The target was a Rap1a immunity protein domain-containing protein from Gammaproteobacteria. Its site was a largely helical surface on which aromatic side chains lay among charged and polar ones, and the binder was a nanobody.

Target sequence: MSILSRVIGTRKIFIVSLLWTLSASLPAQDVQGNYNVMGLGNNSCSAYVHEHAAHAAYYLSWLAGYMTAYNYTQEDTYSIFSETKNVMQIETWLLDYCKFNGEETFEQATKSLIRNMKYFRIRSKE

Starting nanobody: DVQLVESGGGLVQPGGSLRLSCAASESIFNYFPMAWYRQGPGEQRELVAVILRSGSTFYADSVKGRFTISRDNAKNMVYLLMSNLRPEDTAVYYCNREDIEPWGQGTQVTVSS

Folding the sequences together gives this model.
């Protein structure tokens, strides 16, 4: 009786492990780790800093689309941001980052923002 | 060969204060946001505070008003001043650039009566 219980427990562990490996196999990029950046996200950080005063709404629109995709693809994430709590933090972050990293793209600056802001994300709609 | 060395932890009573230090081996870290993280026993690592190159700061709600992050770019240092410490602040504290390698060994903070 006790030997059969241990064998059954072992089988359950194998099933759970197999399910986890399937979840981990989803591709994120091409097979070499590359992906295309479209629109204003491909602009340099230097261009963003220069254009911000006149074109902030266009960059924020691009950012909103990027973050919508983040929210859709990431577990335990309703929203990477609360818009009312974080708008000034978003622009402060992006301008500060880009001022000192002018050769990087706006999408790279957005990834820096997300890496830190995910800790403040809204996990559920309510 | 980049290193981050945390120090200043220890055993302290509730309501006490500690000042954590983070020494970066290279000045390249001065150009990026730097943060303090903590991890309690059996818990996931959580963000405590972030400081940008400009000195702008962001805090987790659980530590707002009690903790102060600062940096001295001339010395390649980041600091965390912790005041009014509580038992739930007990954790290993790490400094890091944006949740990416390399990680230091961390410094243990224990708040116990």
């Amino acid at each position: 009786m006790s030997i059969l219980s241990r064998v059954i427990g072992t089988r359950k562990i194998f099933i759970v492990s197999l399910l986890w490996t399937l979840s981990a196999s989803l591709p994120a990029q091409d097979v070499q780790g590359n992906y295309n950046v479209m629109g204003l996200g491909n602009n340099s950080c230097s261009a963003y800093v220069h254009e911000h005063a006149a074109h902030a709404a266009y960059y924020l629109s691009w950012l909103a689309g990027y973050m919508t995709a983040y929210n859709y693809t990431q577990e335990d994430t309703y929203s990477i941001f609360s818009e009312t709590k974080n708008v000034m933090q978003i622009e402060t972050w992006l301008l500060d980052y880009c001022k000192f990293n002018g050769e990087e793209t706006f999408e790279q600056a957005t990834k820096s923002l997300i890496r830190n802001m995910k800790y403040f994300r809204i996990r559920s709609k309510e | 060969d980049v290193q981050l060395v945390e120090s200043g932890g220890g055993l302290v009573q509730p309501g006490g204060s500690l000042r954590l230090s983070c020494a970066a081996s290279e000045s390249i870290f001065n150009y990026f946001p730097m943060a303090w993280y903590r991890q309690g026993p059996g818990e996931q690592r959580e963000l405590v505070a972030v400081i940008l190159r400009s000195g702008s700061t962001f805090y987790a709600d659980s530590v707002k008003g009690r903790f102060t992050i600062s940096r001295d770019n001339a010395k390649n240092m980041v600091y965390l001043l912790m005041s009014n410490l509580r038992p739930e602040d007990t954790a290993v504290y790490y400094c890091n650039r944006e949740d990416i390698e390399p990680w230091g060994q961390g410094t243990q903070v224990t708040v116990s009566s």

All structures and effects on binding described here were computed rather than measured, and may be mistaken. Numbering is sequential along each chain, with no antibody scheme applied. Each candidate was made by editing the incumbent, the best nanobody so far.

At the start, CDR1 and CDR2 of the nanobody covered target Trp93, Asp96, Tyr97 and Phe100. CDR3 met target Ser112, Arg115, Lys118 and Tyr119, and framework residues Tyr37 and Leu47 also rested against Tyr119.

The first candidate, Leu52→Arg in CDR2, ranked far lower than the starting design. The leucine had lain against target Thr92, Trp93 and Asp96, and the variant could not be placed reliably. Despite the nearby aspartate, this position probably suited a compact hydrocarbon better than a long, charged side chain.

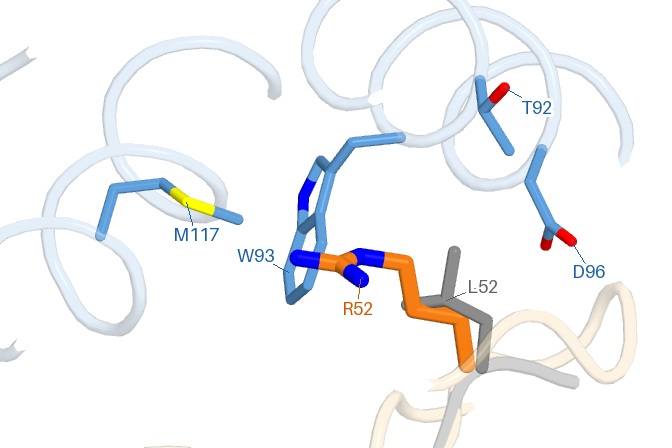
Leu52→Arg laid onto the starting pose, with the old side chain gray, the new one orange, and target Thr92, Trp93 and Asp96 blue. Throughout, dashed lines are the polar contacts of just the one model drawn; the discussion ignores those that don't recur across predictions.

Phe32→Tyr/Pro33→Ile/Ser54→His was computed to be strongly unfavorable. The two CDR1 residues had shared target Tyr97, while Ser54 in CDR2 had hydrogen-bonded to target Asp96. All three replacements were larger and may have crowded the helix, but no dependable structure emerged to show it.

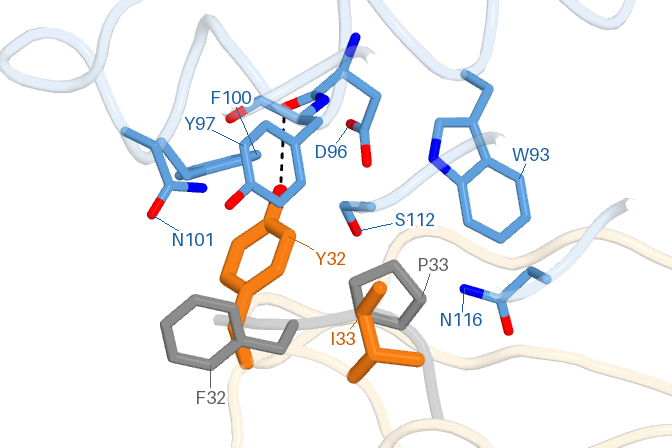
Phe32→Tyr/Pro33→Ile beside target Trp93, Tyr97 and Phe100.

Pro33→Leu alone ranked higher and became the incumbent. Leucine kept contact with target Trp93 but gave up Tyr97, and the neighboring binder Phe32 gained target Trp93, Asp96 and Phe100. This wider aromatic packing may have outweighed losses elsewhere, including the salt bridge from binder Asp99 to target Lys118.

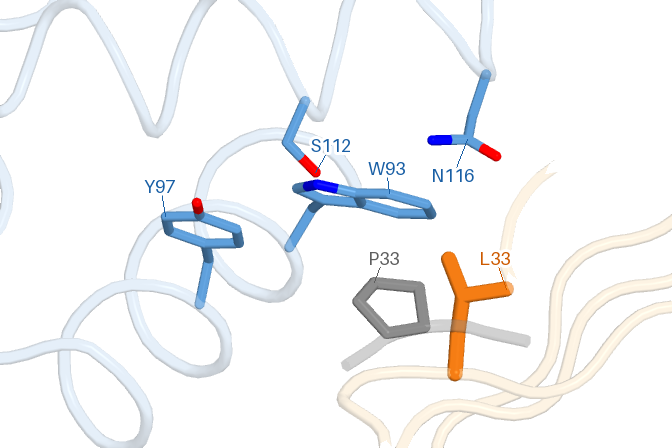
Pro33→Leu beside target Trp93 and Tyr97.

Tyr31→Asp/Leu33→Pro, both in CDR1, was expected to enhance affinity and was carried forward. Tyr31 had only grazed target Phe100, whereas Asp31, in a shifted pose, packed against it and made a backbone hydrogen bond to target Asn101. Binder residues 53 and 54 gained backbone bonds to target Asp96. With proline restored, Asp31 was the sole difference from the start and so accounted for the gain over that design.

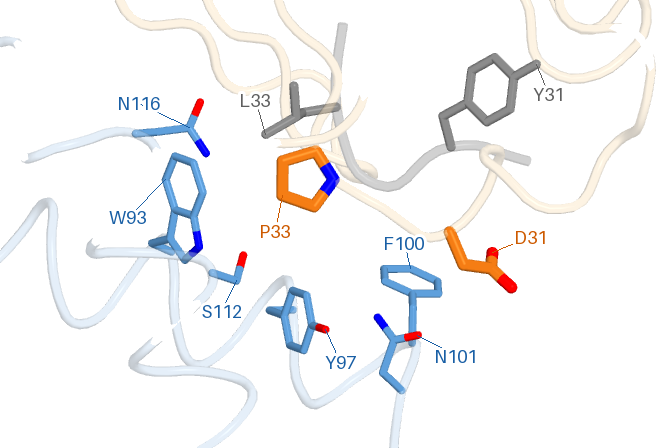
Tyr31→Asp/Leu33→Pro with target Trp93, Tyr97, Phe100 and Asn101.

Phe32→Lys/Pro33→Tyr/Arg53→Val was computed to be favorable and took over as incumbent. Lys32 still lay against target Tyr97 but added a hydrogen bond to Asn101 and a salt bridge to Glu104, a plausible match for a hydrocarbon stem with a charged tip. Tyr33 rested on target Trp93, Val53 kept the arginine's contacts, and binder Glu98 gained a salt bridge to target Arg115. No single edit could be credited.

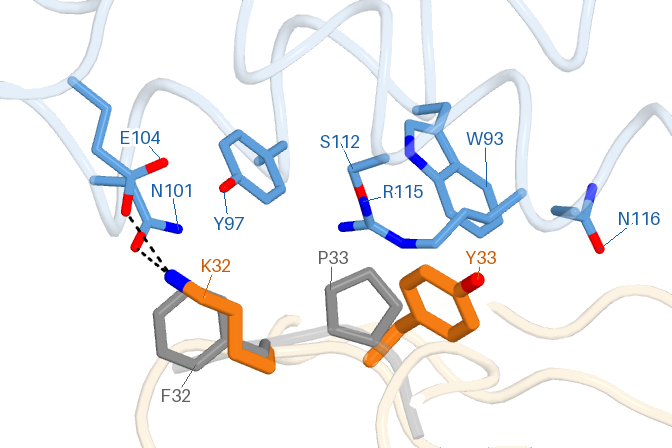
Phe32→Lys/Pro33→Tyr with target Trp93, Tyr97, Asn101 and Glu104.

Tyr33→Pro/Ser54→Gly/Ile100→Phe ranked much lower. Proline regained target Tyr97, and binder Ser56 supplied a hydrogen bond to target Asp96 in place of the one lost with Ser54. In CDR3, however, Ile100 had leaned on target Arg115, and phenylalanine found no stable partner, a possible source of the decline.

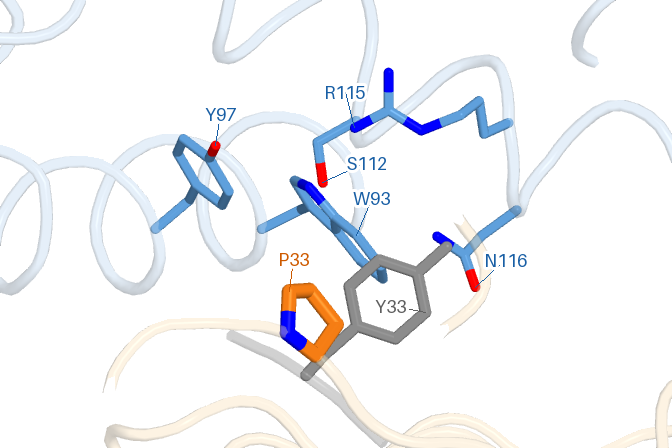
Tyr33→Pro near target Trp93 and Tyr97.

Asp31→Arg/Tyr33→Trp/Phe58→Asp left the ranking essentially unchanged, and the incumbent stayed. Arg31 paired with target Glu103, and Trp33 spread across target Trp93, Tyr97, Arg115 and Asn116. In CDR2, Asp58 exchanged packing on target Gln89 and Trp93 for a salt bridge to Lys85. Gains and losses may have canceled.

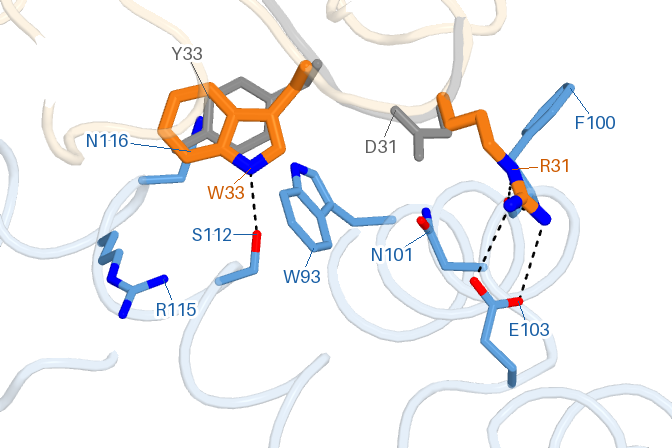
Asp31→Arg/Tyr33→Trp with target Trp93, Glu103, Arg115 and Asn116.

Val53→Arg/Ile100→Phe was expected to reduce affinity sharply. No reliable binding geometry was found. Arg53 had been accommodated in earlier incumbents, so suspicion again fell on replacing the branched isoleucine beside target Arg115 with a rigid ring.

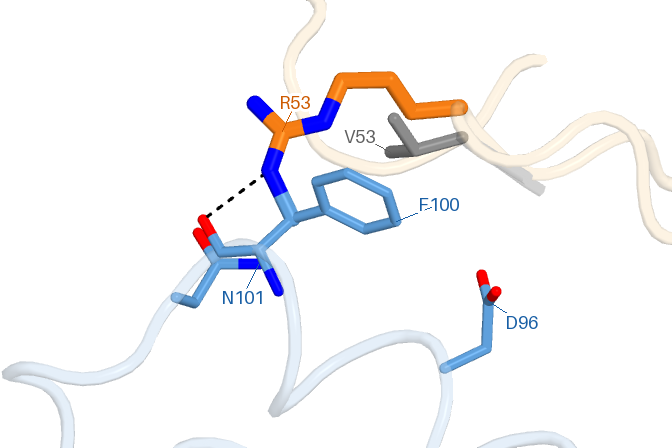
Val53→Arg near target Asp96, Phe100 and Asn101.

Val53→Arg/Ser54→Gly was computed to be roughly neutral and was not adopted. Arg53 maintained contact with target Phe100, and Gly54 and Ser56 made backbone hydrogen bonds to target Asp96. Binder Leu52 gained target Tyr97, but CDR1 lost its hydrogen bonds to target Asn101, suggesting an even trade.

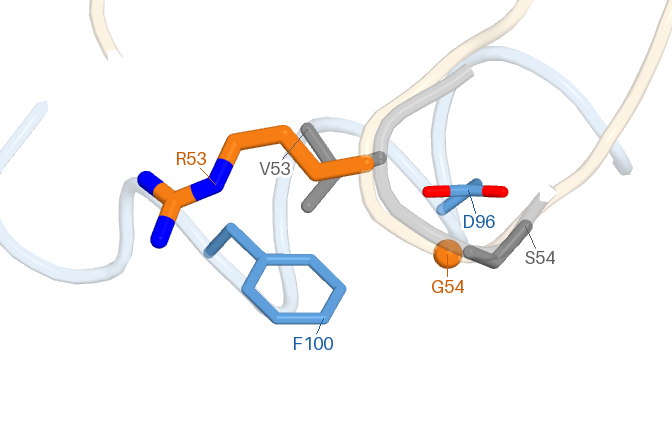
Val53→Arg/Ser54→Gly beside target Asp96 and Phe100.

With Lys32→Arg/Ser56→Thr/Asp99→Glu, one edit in each CDR, the design ranked far lower. Each new residue reproduced its predecessor's contacts, including the salt bridges to target Glu104 and Lys118. Only the packing of binder Ile100 on target Arg115 disappeared, so the contacts did not explain so large a drop.

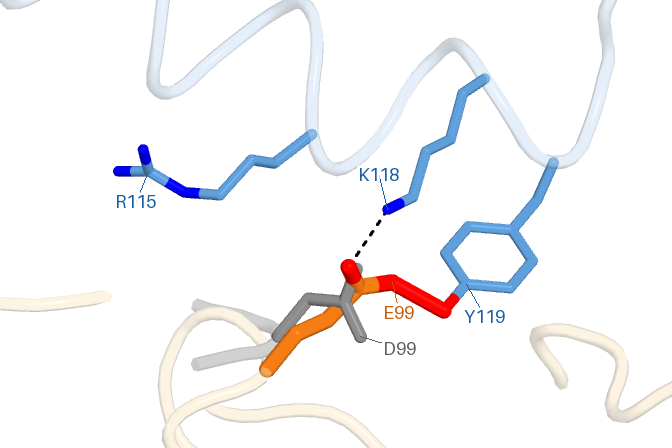
Asp99→Glu with target Arg115, Lys118 and Tyr119.

Leu52→Ile/Ser54→Phe/Phe58→Leu, all in CDR2, was computed to be highly unfavorable. Leu52 and Phe58 had both touched target Trp93, and phenylalanine lacked the hydroxyl that Ser54 offered to target Asp96. Both interactions may have suffered, though the variant's placement was uncertain.

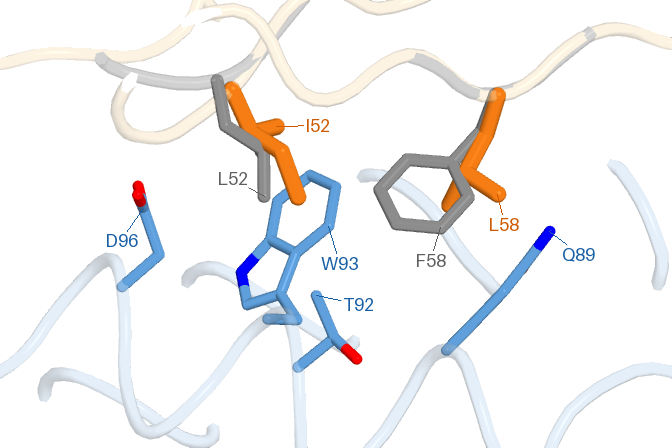
Leu52→Ile/Phe58→Leu laid onto the incumbent's pose, with target Gln89, Trp93 and Asp96.

For Ser54→Arg/Phe58→Leu/Glu98→Tyr, a large reduction in affinity was expected. Glu98 in CDR3 had bonded to target Ser112 and paired with Arg115, and tyrosine could not supply its charge. Without a trustworthy complex, that loss could not be separated from the CDR2 edits.

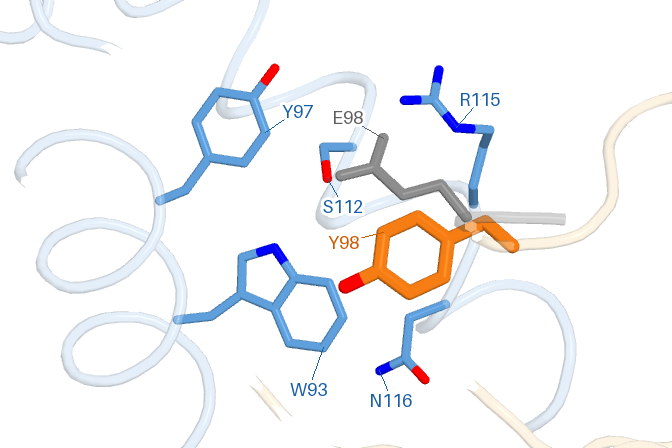
Glu98→Tyr laid onto the incumbent's pose, near target Ser112 and Arg115.

Asn30→Leu/Leu52→Trp/Ser54→Arg ranked far below the incumbent. Asn30 in CDR1 had merely brushed target Phe100, so the two bulky CDR2 replacements near target Asp96 seemed the likelier cause. Their contacts could not be established.

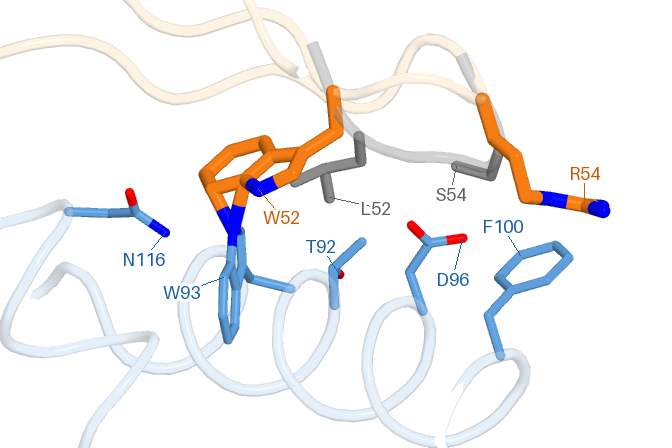
Leu52→Trp/Ser54→Arg near target Thr92, Trp93 and Asp96.

Ser54→Ala/Glu98→Asp/Ile100→Lys was computed to be very unfavorable. Asp98 preserved the glutamate's bonds, but Ala54 lost the side-chain hydrogen bond to target Asp96. Lys100 also brought a positive charge close to target Arg115, probably turning a packing contact into a repulsion.

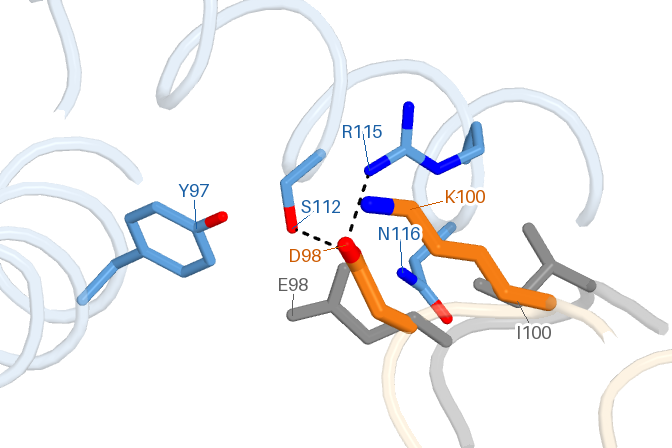
Glu98→Asp/Ile100→Lys beside target Ser112 and Arg115.

Ser54→Lys/Phe58→Met/Asp99→Gly was expected to reduce affinity greatly. The edits removed a hydroxyl bonded to target Asp96, a ring lying on target Trp93, and a carboxylate engaging target Lys118 and Tyr119. Any of these could have mattered, and the candidate had no well-defined pose.

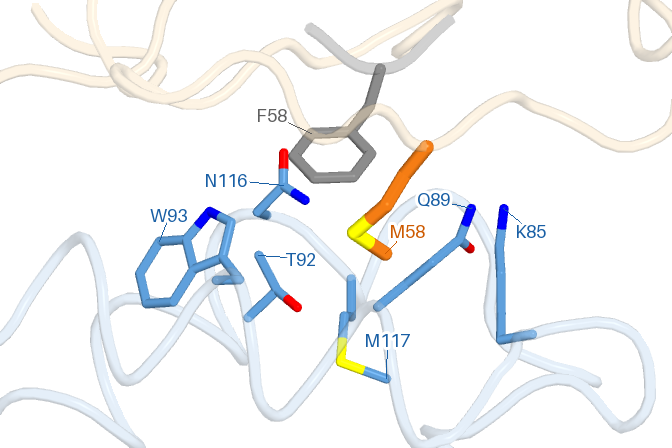
Phe58→Met near target Gln89, Trp93 and Met117.

A much lower rank followed Tyr33→Leu/Val53→Arg/Ser56→Thr. The new residues packed on target Trp93, Phe100 and Thr92, respectively, but binder Asp31 lost its bond to target Asn101, and binder Lys32 and Asp99 lost packing on target Tyr97 and Tyr119. Because Leu33 had helped earlier, the cost seemed to depend on the surrounding sequence.

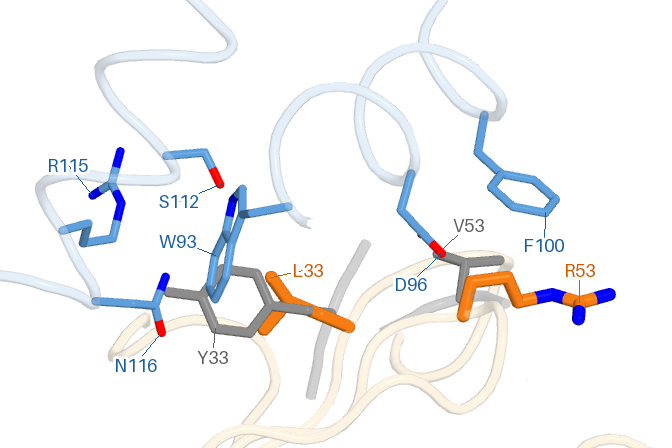
Tyr33→Leu/Val53→Arg with target Trp93, Asp96 and Phe100.

Tyr33→Pro/Val53→Arg/Ser54→Gly ranked higher and replaced the incumbent. Binder Pro33 and Leu52 both reached target Tyr97, binder Val50 gained target Asn116, and Gly54 and Ser56 made backbone bonds to target Asp96. Since Val53→Arg/Ser54→Gly had been neutral, proline made the difference in this setting, perhaps by stiffening CDR1 against target Trp93 and Tyr97.

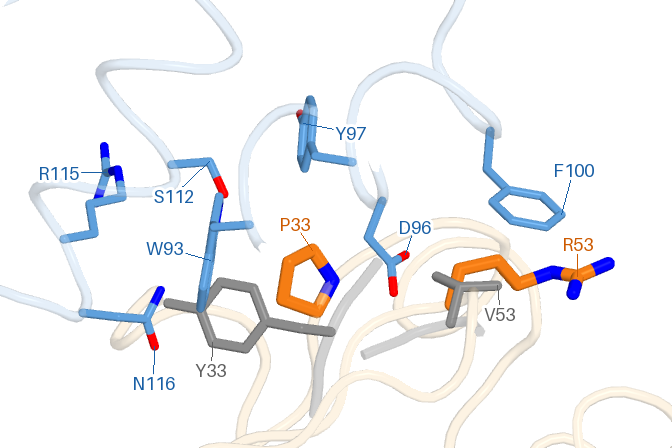
Tyr33→Pro/Val53→Arg with target Trp93, Asp96, Tyr97 and Phe100.

That candidate was the best overall and ranked far higher than the start, from which it differed only by Tyr31→Asp/Phe32→Lys/Ser54→Gly.

Final nanobody: DVQLVESGGGLVQPGGSLRLSCAASESIFNDKPMAWYRQGPGEQRELVAVILRGGSTFYADSVKGRFTISRDNAKNMVYLLMSNLRPEDTAVYYCNREDIEPWGQGTQVTVSS

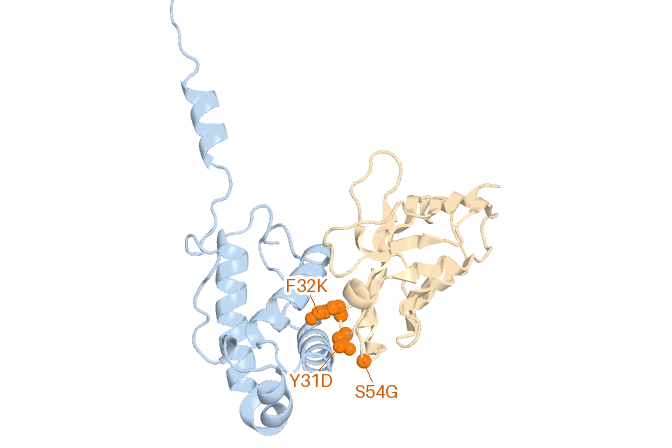
The final complex, with the target pale blue, the binder pale orange, and side chains that differ from the start as orange spheres.

The predictions favored a binder that covered target Trp93 and Tyr97 with compact nonpolar residues, Pro33 and Leu52, supported on Trp93 by Val50 and Phe58. Position 33 accepted larger residues in some backgrounds. Around this center they favored polar partners: Asp31 with its backbone bond to target Asn101, Lys32 opposite target Glu104, and glycine or serine at 54, alongside Ser56, near target Asp96. Valine or arginine at 53 could cover target Phe100. In CDR3, the preferred designs kept acidic Glu98 and Asp99 near target Arg115 and Lys118 and aliphatic Ile100 against Arg115, while framework Tyr37 and Leu47 covered target Tyr119.

The clearest thing to avoid was arginine at binder position 52. The predictions also disfavored other replacements tried at 52, bulky residues at 54, phenylalanine or lysine at 100, and changes to the two CDR3 acids, although these were seen only in combination with other edits.